A phenylalanine on a helix of the target, a DUF2019 domain-containing protein from Bacillaceae, lay where CDR2 and CDR3 of the starting nanobody came together. All structures and effects on binding described here were computed, and none was measured.

Target sequence: MDERVNKFKEIAKKRWEYLNNDDSTKGNKYYDELLSIAKDLHSENKLHELCVLLENENIGVQFESASKLLTLSIDKVVKTLETITEKKGTLPFSAKMTLRQWRAGNLKF

Starting nanobody: QLQLVESGGGLVQAGGSMRLSCAASRNIDNYVMGWHRQAPGKQRELVAKILETSTSYADSVKGRFTISRDNTKNTVYLQMNSLKVEDTAVYYCAALDAAIAYIYWGQGTQVTVSS

Predicted structure:
Amino acid sequence: MDERVNKFKEIAKKRWEYLNNDDSTKGNKYYDELLSIAKDLHSENKLHELCVLLENENIGVQFESASKLLTLSIDKVVKTLETITEKKGTLPFSAKMTLRQWRAGNLKF
Amino acid sequence: QLQLVESGGGLVQAGGSMRLSCAASRNIDNYVMGWHRQAPGKQRELVAKILETSTSYADSVKGRFTISRDNTKNTVYLQMNSLKVEDTAVYYCAALDAAIAYIYWGQGTQVTVSS
């Protein structure tokens, strides 16, 4: 397993700790870091290695990994996002909108 | 891509009222909108946010401030009543693009409450 998978997990966890505590000052920096890791893995045909994170106990980790995995058209990815949308709050709302825009063809990774 | 422009700030006496506006450059239906403030020497803090019709407020402003949105005008408002000197800060409009969880910030508007 590529070491960048663990790095992705830790950054995703940290990002949502900030966002959930209404400390959004580093939100976009961490967004950029997660996207960069995912793009590097994808270019090396290793993006699927993020799939181990779909069952992580942290829903921020689940959301961030699932969002980057959408391009692989894996049923488990969509199901992970759907499960998150069953709750109320900012992260569940983001999961709902991510699915909606992906299904409409409006998201590219 | 989303641009946010705050207006309505300025000088006001304690006990007074002021309404801030945040105009967005495009439709805001899929955004979580909010107001943050940063007082001199302090960290930026959330003041109010609105997700669809659900609102939440910092304890220090509950009952005095009201966030609202007009999606037909792509605008978010912060009505500030019973202003106190400690409300003095730069107020920032923020928009979380829910679909990608990316955050857009305005440049801020100064609110100064004099005793």

That phenylalanine, Phe93, touched the binder's Leu51 in CDR2 and Ala98 in CDR3. Binder residues 98 to 103 made backbone hydrogen bonds to the target's Ser94, Thr98, Arg15 and Asn28. Each mutant was built on and compared with the working design, meaning the best so far, initially the starting nanobody.

Tyr102→Phe, in CDR3, was disfavored by the calculation. The ring still lay against the target's Asn28 and Tyr31, and new polar contacts with target Arg100 and Lys96 appeared elsewhere. The hydroxyl seemed to matter, though these contacts did not show why.

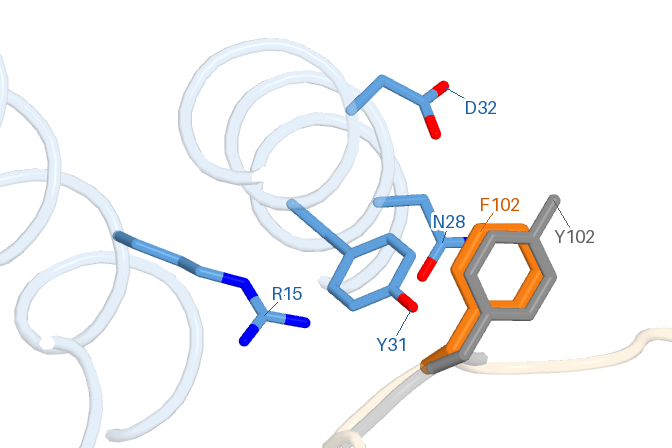
Tyr102→Phe, with the old side chain in gray, the new one in orange, and target Arg15, Asn28, Tyr31 and Asp32 in blue. Only one of the repeated predictions is pictured each time, with dashes for its possible hydrogen bonds; a bond that most other predictions lack is treated as absent in the text.

Ile103→Glu was predicted to be tolerated, without a gain, and was not kept. The backbone hydrogen bond to target Asn28 survived while packing against Ser24 was lost, suggesting that the isoleucine side chain contributed little.

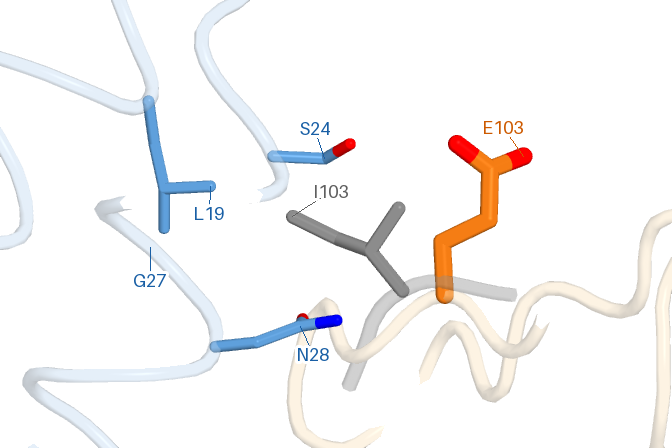
Ile103→Glu beside target Leu19, Ser24 and Asn28.

Tyr102→Leu was predicted to be severely damaging. Tyrosine had rested on the target's Asn28 and Tyr31, whereas the mutant could not be placed reliably. A branched aliphatic side chain may have been a poor replacement for a flat ring.

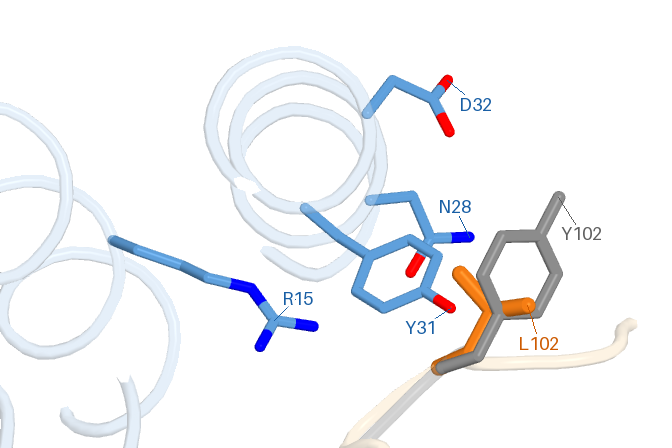
Tyr102→Leu with target Asn28, Tyr31 and Asp32.

Leu51→Phe, in CDR2, was strongly favored and became the working design. Leucine had touched only the target's Phe93, while phenylalanine reached Met97 too. The larger ring probably covered this hydrophobic patch more fully, as aromatic rings pack well against each other and against methionine. In this design's model, the binder's Tyr102 also packed against and hydrogen-bonded to target Asp32.

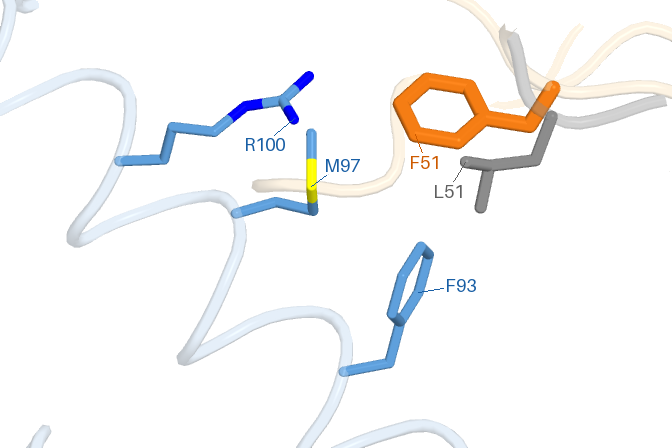
Leu51→Phe near target Phe93, Met97 and Arg100, with the old binder laid onto the new pose.

Ile100→Asp/Ala101→Tyr, in CDR3, was neutral in the calculation and was not carried forward. Both positions kept their backbone bonds to target Arg15. Asp100 stayed against the target's Tyr31, adding a hydrogen bond to it and a salt bridge to Lys108, while Tyr101 reached beyond target Trp16 to Leu19 and Thr90. The cost of stripping water from a carboxylate may have offset the added contacts.

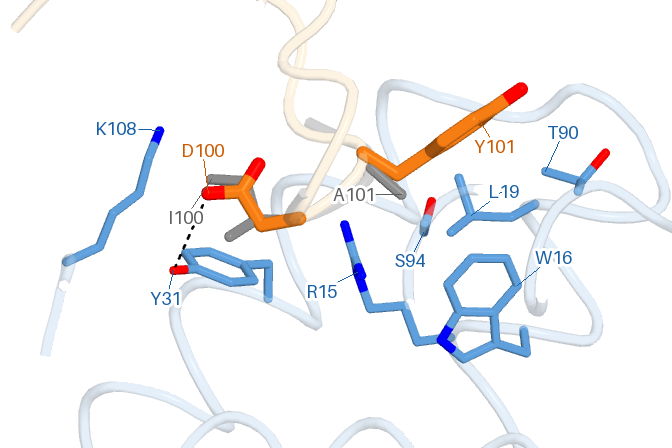
Ile100→Asp/Ala101→Tyr among target Arg15, Trp16, Leu19, Tyr31, Thr90 and Lys108.

Tyr102→Thr was heavily disfavored. No dependable pose emerged, so there were no new contacts to inspect. Threonine has a hydroxyl, but was presumably too short to span the target's Asn28 and Tyr31 and reach Asp32 as tyrosine had.

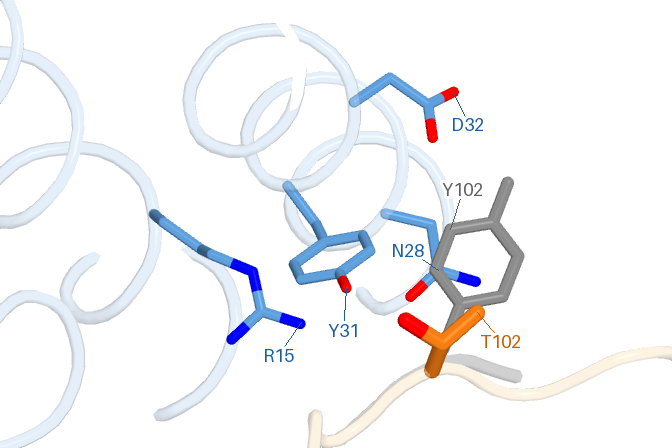
Tyr102→Thr alongside target Asn28, Tyr31 and Asp32.

For Ala101→Ser/Tyr102→Asp, the predicted effect was very damaging, and the binder's position was uncertain. Alanine had packed against target Trp16, and tyrosine against Asn28, Tyr31 and Asp32. Losing the ring and bringing a negative charge near the target's Asp32 was a plausible cause, although the serine's share could not be separated.

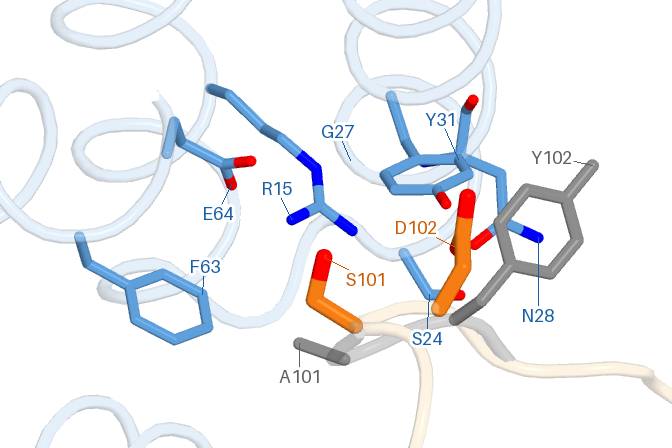
Ala101→Ser/Tyr102→Asp laid onto the earlier design's pose, with target Arg15, Asn28, Tyr31 and Phe63.

Tyr102→Gln was strongly disfavored by the calculation. Glutamine still met the target's Asn28 and Tyr31 but lost both the packing and the hydrogen bond at Asp32. A flexible polar chain apparently could not stand in for a hydroxyl held out on a rigid ring.

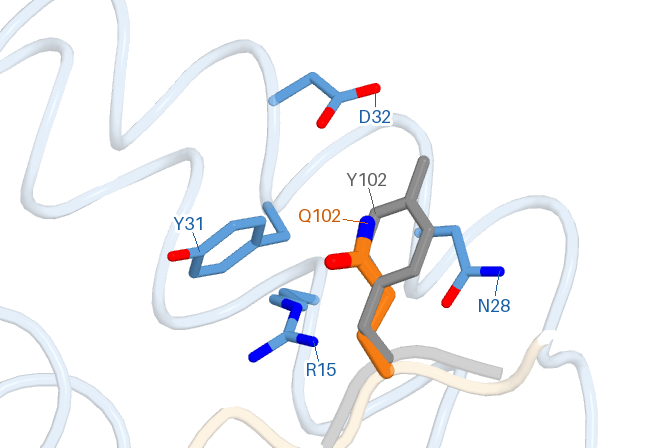
Tyr102→Gln next to target Asn28, Tyr31 and Asp32.

Ala101→Asp/Tyr102→Leu was predicted to be highly damaging. Asp101 kept alanine's contacts and added a hydrogen bond to target Ser94, but Leu102 touched only target Asn28 and Tyr31, leaving Asp32. Since leucine alone had fared badly in the starting nanobody, it was the likelier cause.

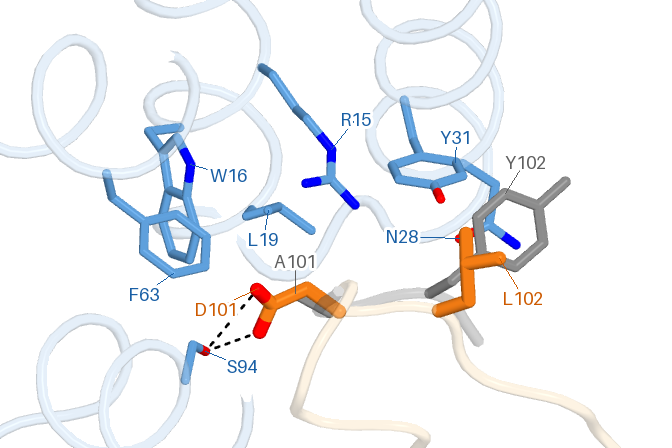
Ala101→Asp/Tyr102→Leu with target Arg15, Trp16, Asn28, Tyr31 and Ser94.

Phe51→Pro was sharply disfavored. Where phenylalanine had covered the target's Phe93 and Met97, proline made no lasting contact. The loss of hydrophobic packing probably explained this, and proline may also have strained CDR2.

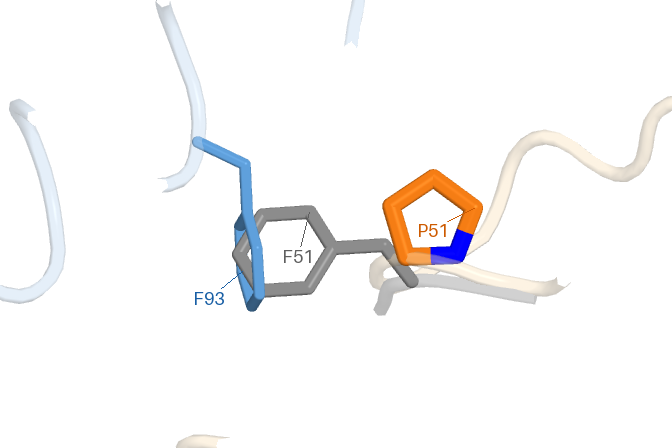
Phe51→Pro and target Phe93, with the old binder laid onto the new pose.

Ala101→Trp was predicted to be tolerated but no better, so alanine stayed. Tryptophan preserved the backbone bond to target Arg15 and the contact with Trp16, and extended to Leu19 and Thr90. There was evidently room for a large ring, but filling it brought no computed benefit.

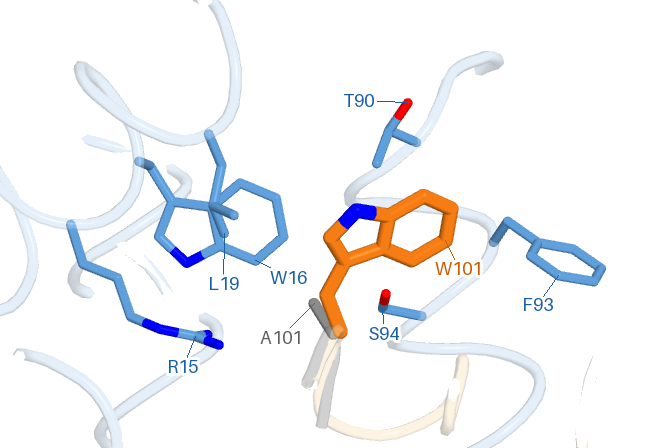
Ala101→Trp amid target Arg15, Trp16, Leu19 and Thr90.

With Ile103→His, the prediction was severely damaging. Histidine retained the contacts with target Ser24 and Asn28, but the binder shifted and its Tyr102 lost both packing and hydrogen bonding to target Asp32. The harm may therefore have been indirect, arising at the neighboring position.

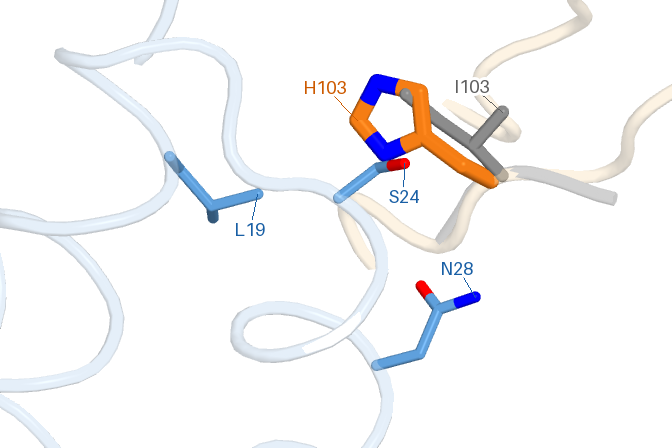
Ile103→His near target Leu19, Ser24 and Asn28.

Ala99→Pro/Ile103→Tyr was predicted to be advantageous, and both substitutions entered the working design. Pro99 kept alanine's contacts with target Met97 and Thr98 and added Gln101. Tyr103 kept those with target Ser24 and Asn28 and added Leu19, while the binder's Val32 came against target Phe93. Proline may have stiffened CDR3 and tyrosine may have covered more nonpolar surface, but neither was tested alone.

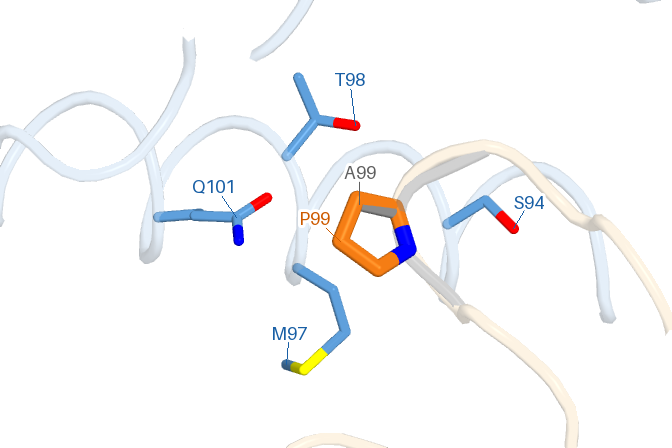
Ala99→Pro with target Ser94, Met97, Thr98 and Gln101.

Leu96→Arg, in CDR3, was favored by the calculation and carried forward. Leucine had made no consistent contact, whereas arginine hydrogen-bonded to the target's Ser94 and the backbone of Thr90. Its length and hydrogen-bond donors probably let it use polar groups that leucine could not. The binder's Asn30 also gained a hydrogen bond to target Gln101.

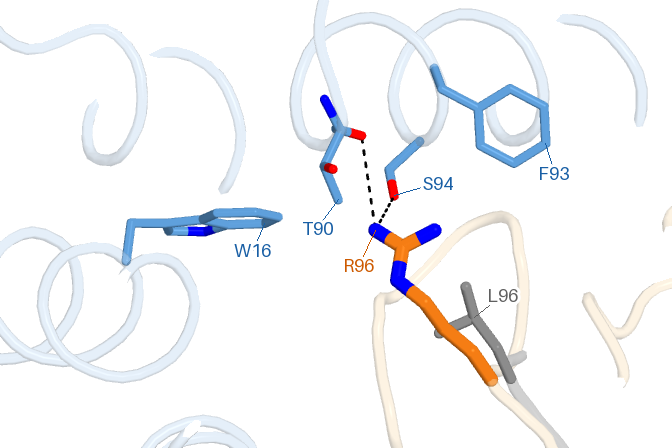
Leu96→Arg beside target Trp16, Thr90, Phe93 and Ser94.

Val32→Phe, in CDR1, was predicted to be damaging. Like valine, the ring touched target Phe93, but the binder's Ala98 lost its own contact with that residue. The extra bulk seemed to displace existing packing.

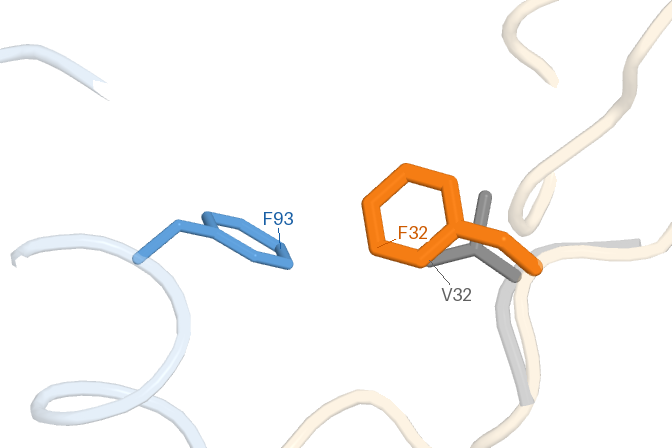
Val32→Phe next to target Phe93.

Arg96→Ala/Ile100→Phe was strongly disfavored. Alanine gave up the hydrogen bonds to target Thr90 and Ser94, and the binder moved. Phe100 kept the contacts with target Arg15 and Tyr31 and added Leu107. Losing arginine probably contributed, though harm from the larger residue at binder position 100 could not be excluded.

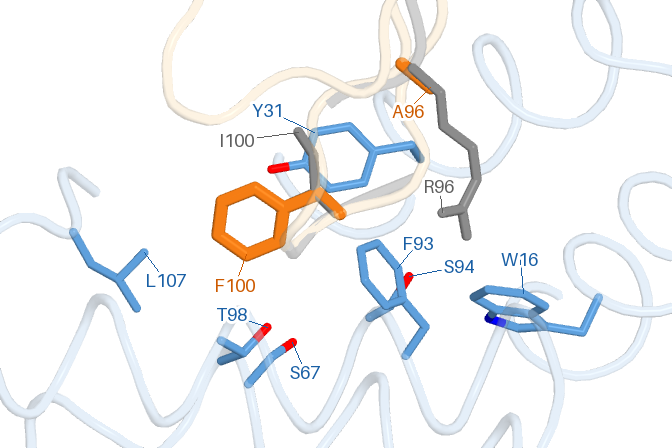
Arg96→Ala/Ile100→Phe among target Trp16, Tyr31, Phe93, Ser94 and Leu107.

Phe51→Ile/Tyr102→Trp came out as very damaging in the calculation. Ile51 touched the target's Gly89, Thr90 and Phe93 but not Met97. Trp102 kept tyrosine's packing without the hydrogen bond to target Asp32. Among other rearrangements, the salt bridge from binder Glu52 switched from target Arg100 to Lys96. Either substitution, or both, could have been responsible.

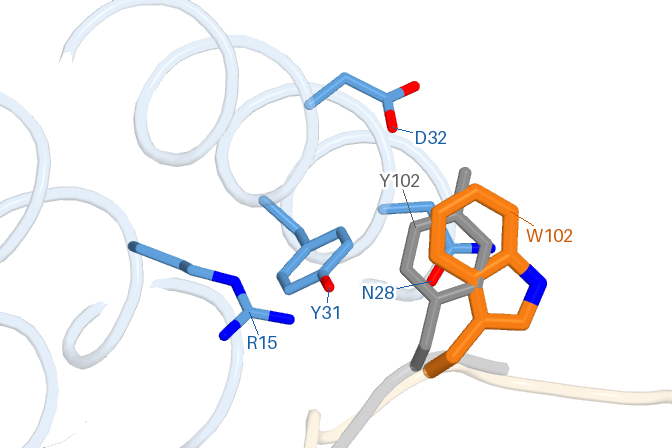
Tyr102→Trp with target Arg15, Asn28, Tyr31 and Asp32.

Arg96→Phe was disfavored. The ring lay against target Thr90 but could not make arginine's hydrogen bonds, and binder Asn30 lost its bond to target Gln101. This suggested that polar bonding suited the position better than bulk alone.

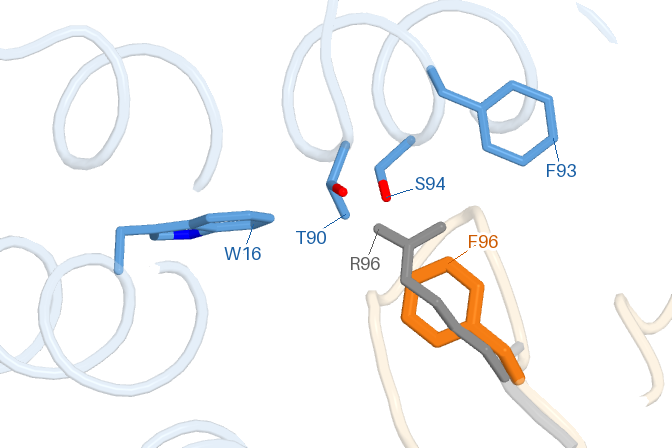
Arg96→Phe near target Trp16, Thr90, Phe93 and Ser94.

The best design overall carried Leu51→Phe/Leu96→Arg/Ala99→Pro/Ile103→Tyr. It was strongly favored over the starting nanobody, and its interface was predicted with confidence.

Final sequence: QLQLVESGGGLVQAGGSMRLSCAASRNIDNYVMGWHRQAPGKQRELVAKIFETSTSYADSVKGRFTISRDNTKNTVYLQMNSLKVEDTAVYYCAARDAPIAYYYWGQGTQVTVSS

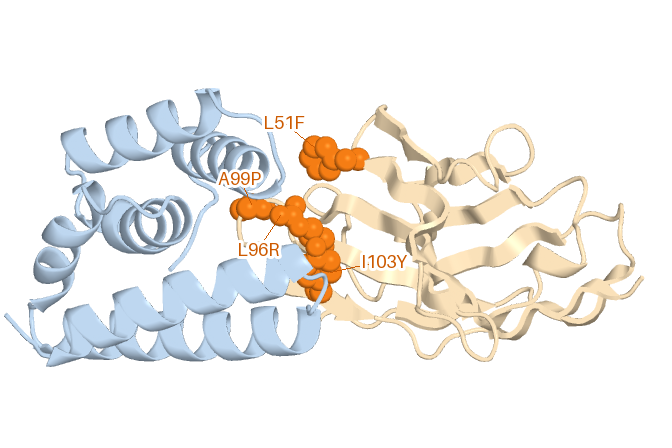
The whole final complex, with the target in pale blue, the binder in pale orange and the side chains that differ from the start as orange spheres.

Against this target, the predictions favored a binder with phenylalanine at position 51, covering the target's Phe93 and Met97, and tyrosine at 102, lying on target Asn28 and Tyr31 and hydrogen-bonding to Asp32. They also favored a long hydrogen-bond donor, arginine, at binder position 96 to reach target Thr90 and Ser94. Pro99 and Tyr103 were favored as a pair, in a CDR3 that kept its backbone bonds to target Arg15, Asn28, Ser94 and Thr98.

The binder tolerated Trp101, Glu103, or Asp100 with Tyr101, none with a predicted gain. The calculation argued against every mutant that replaced its Tyr102, and against proline at 51, histidine at 103, and phenylalanine at 32 or 96.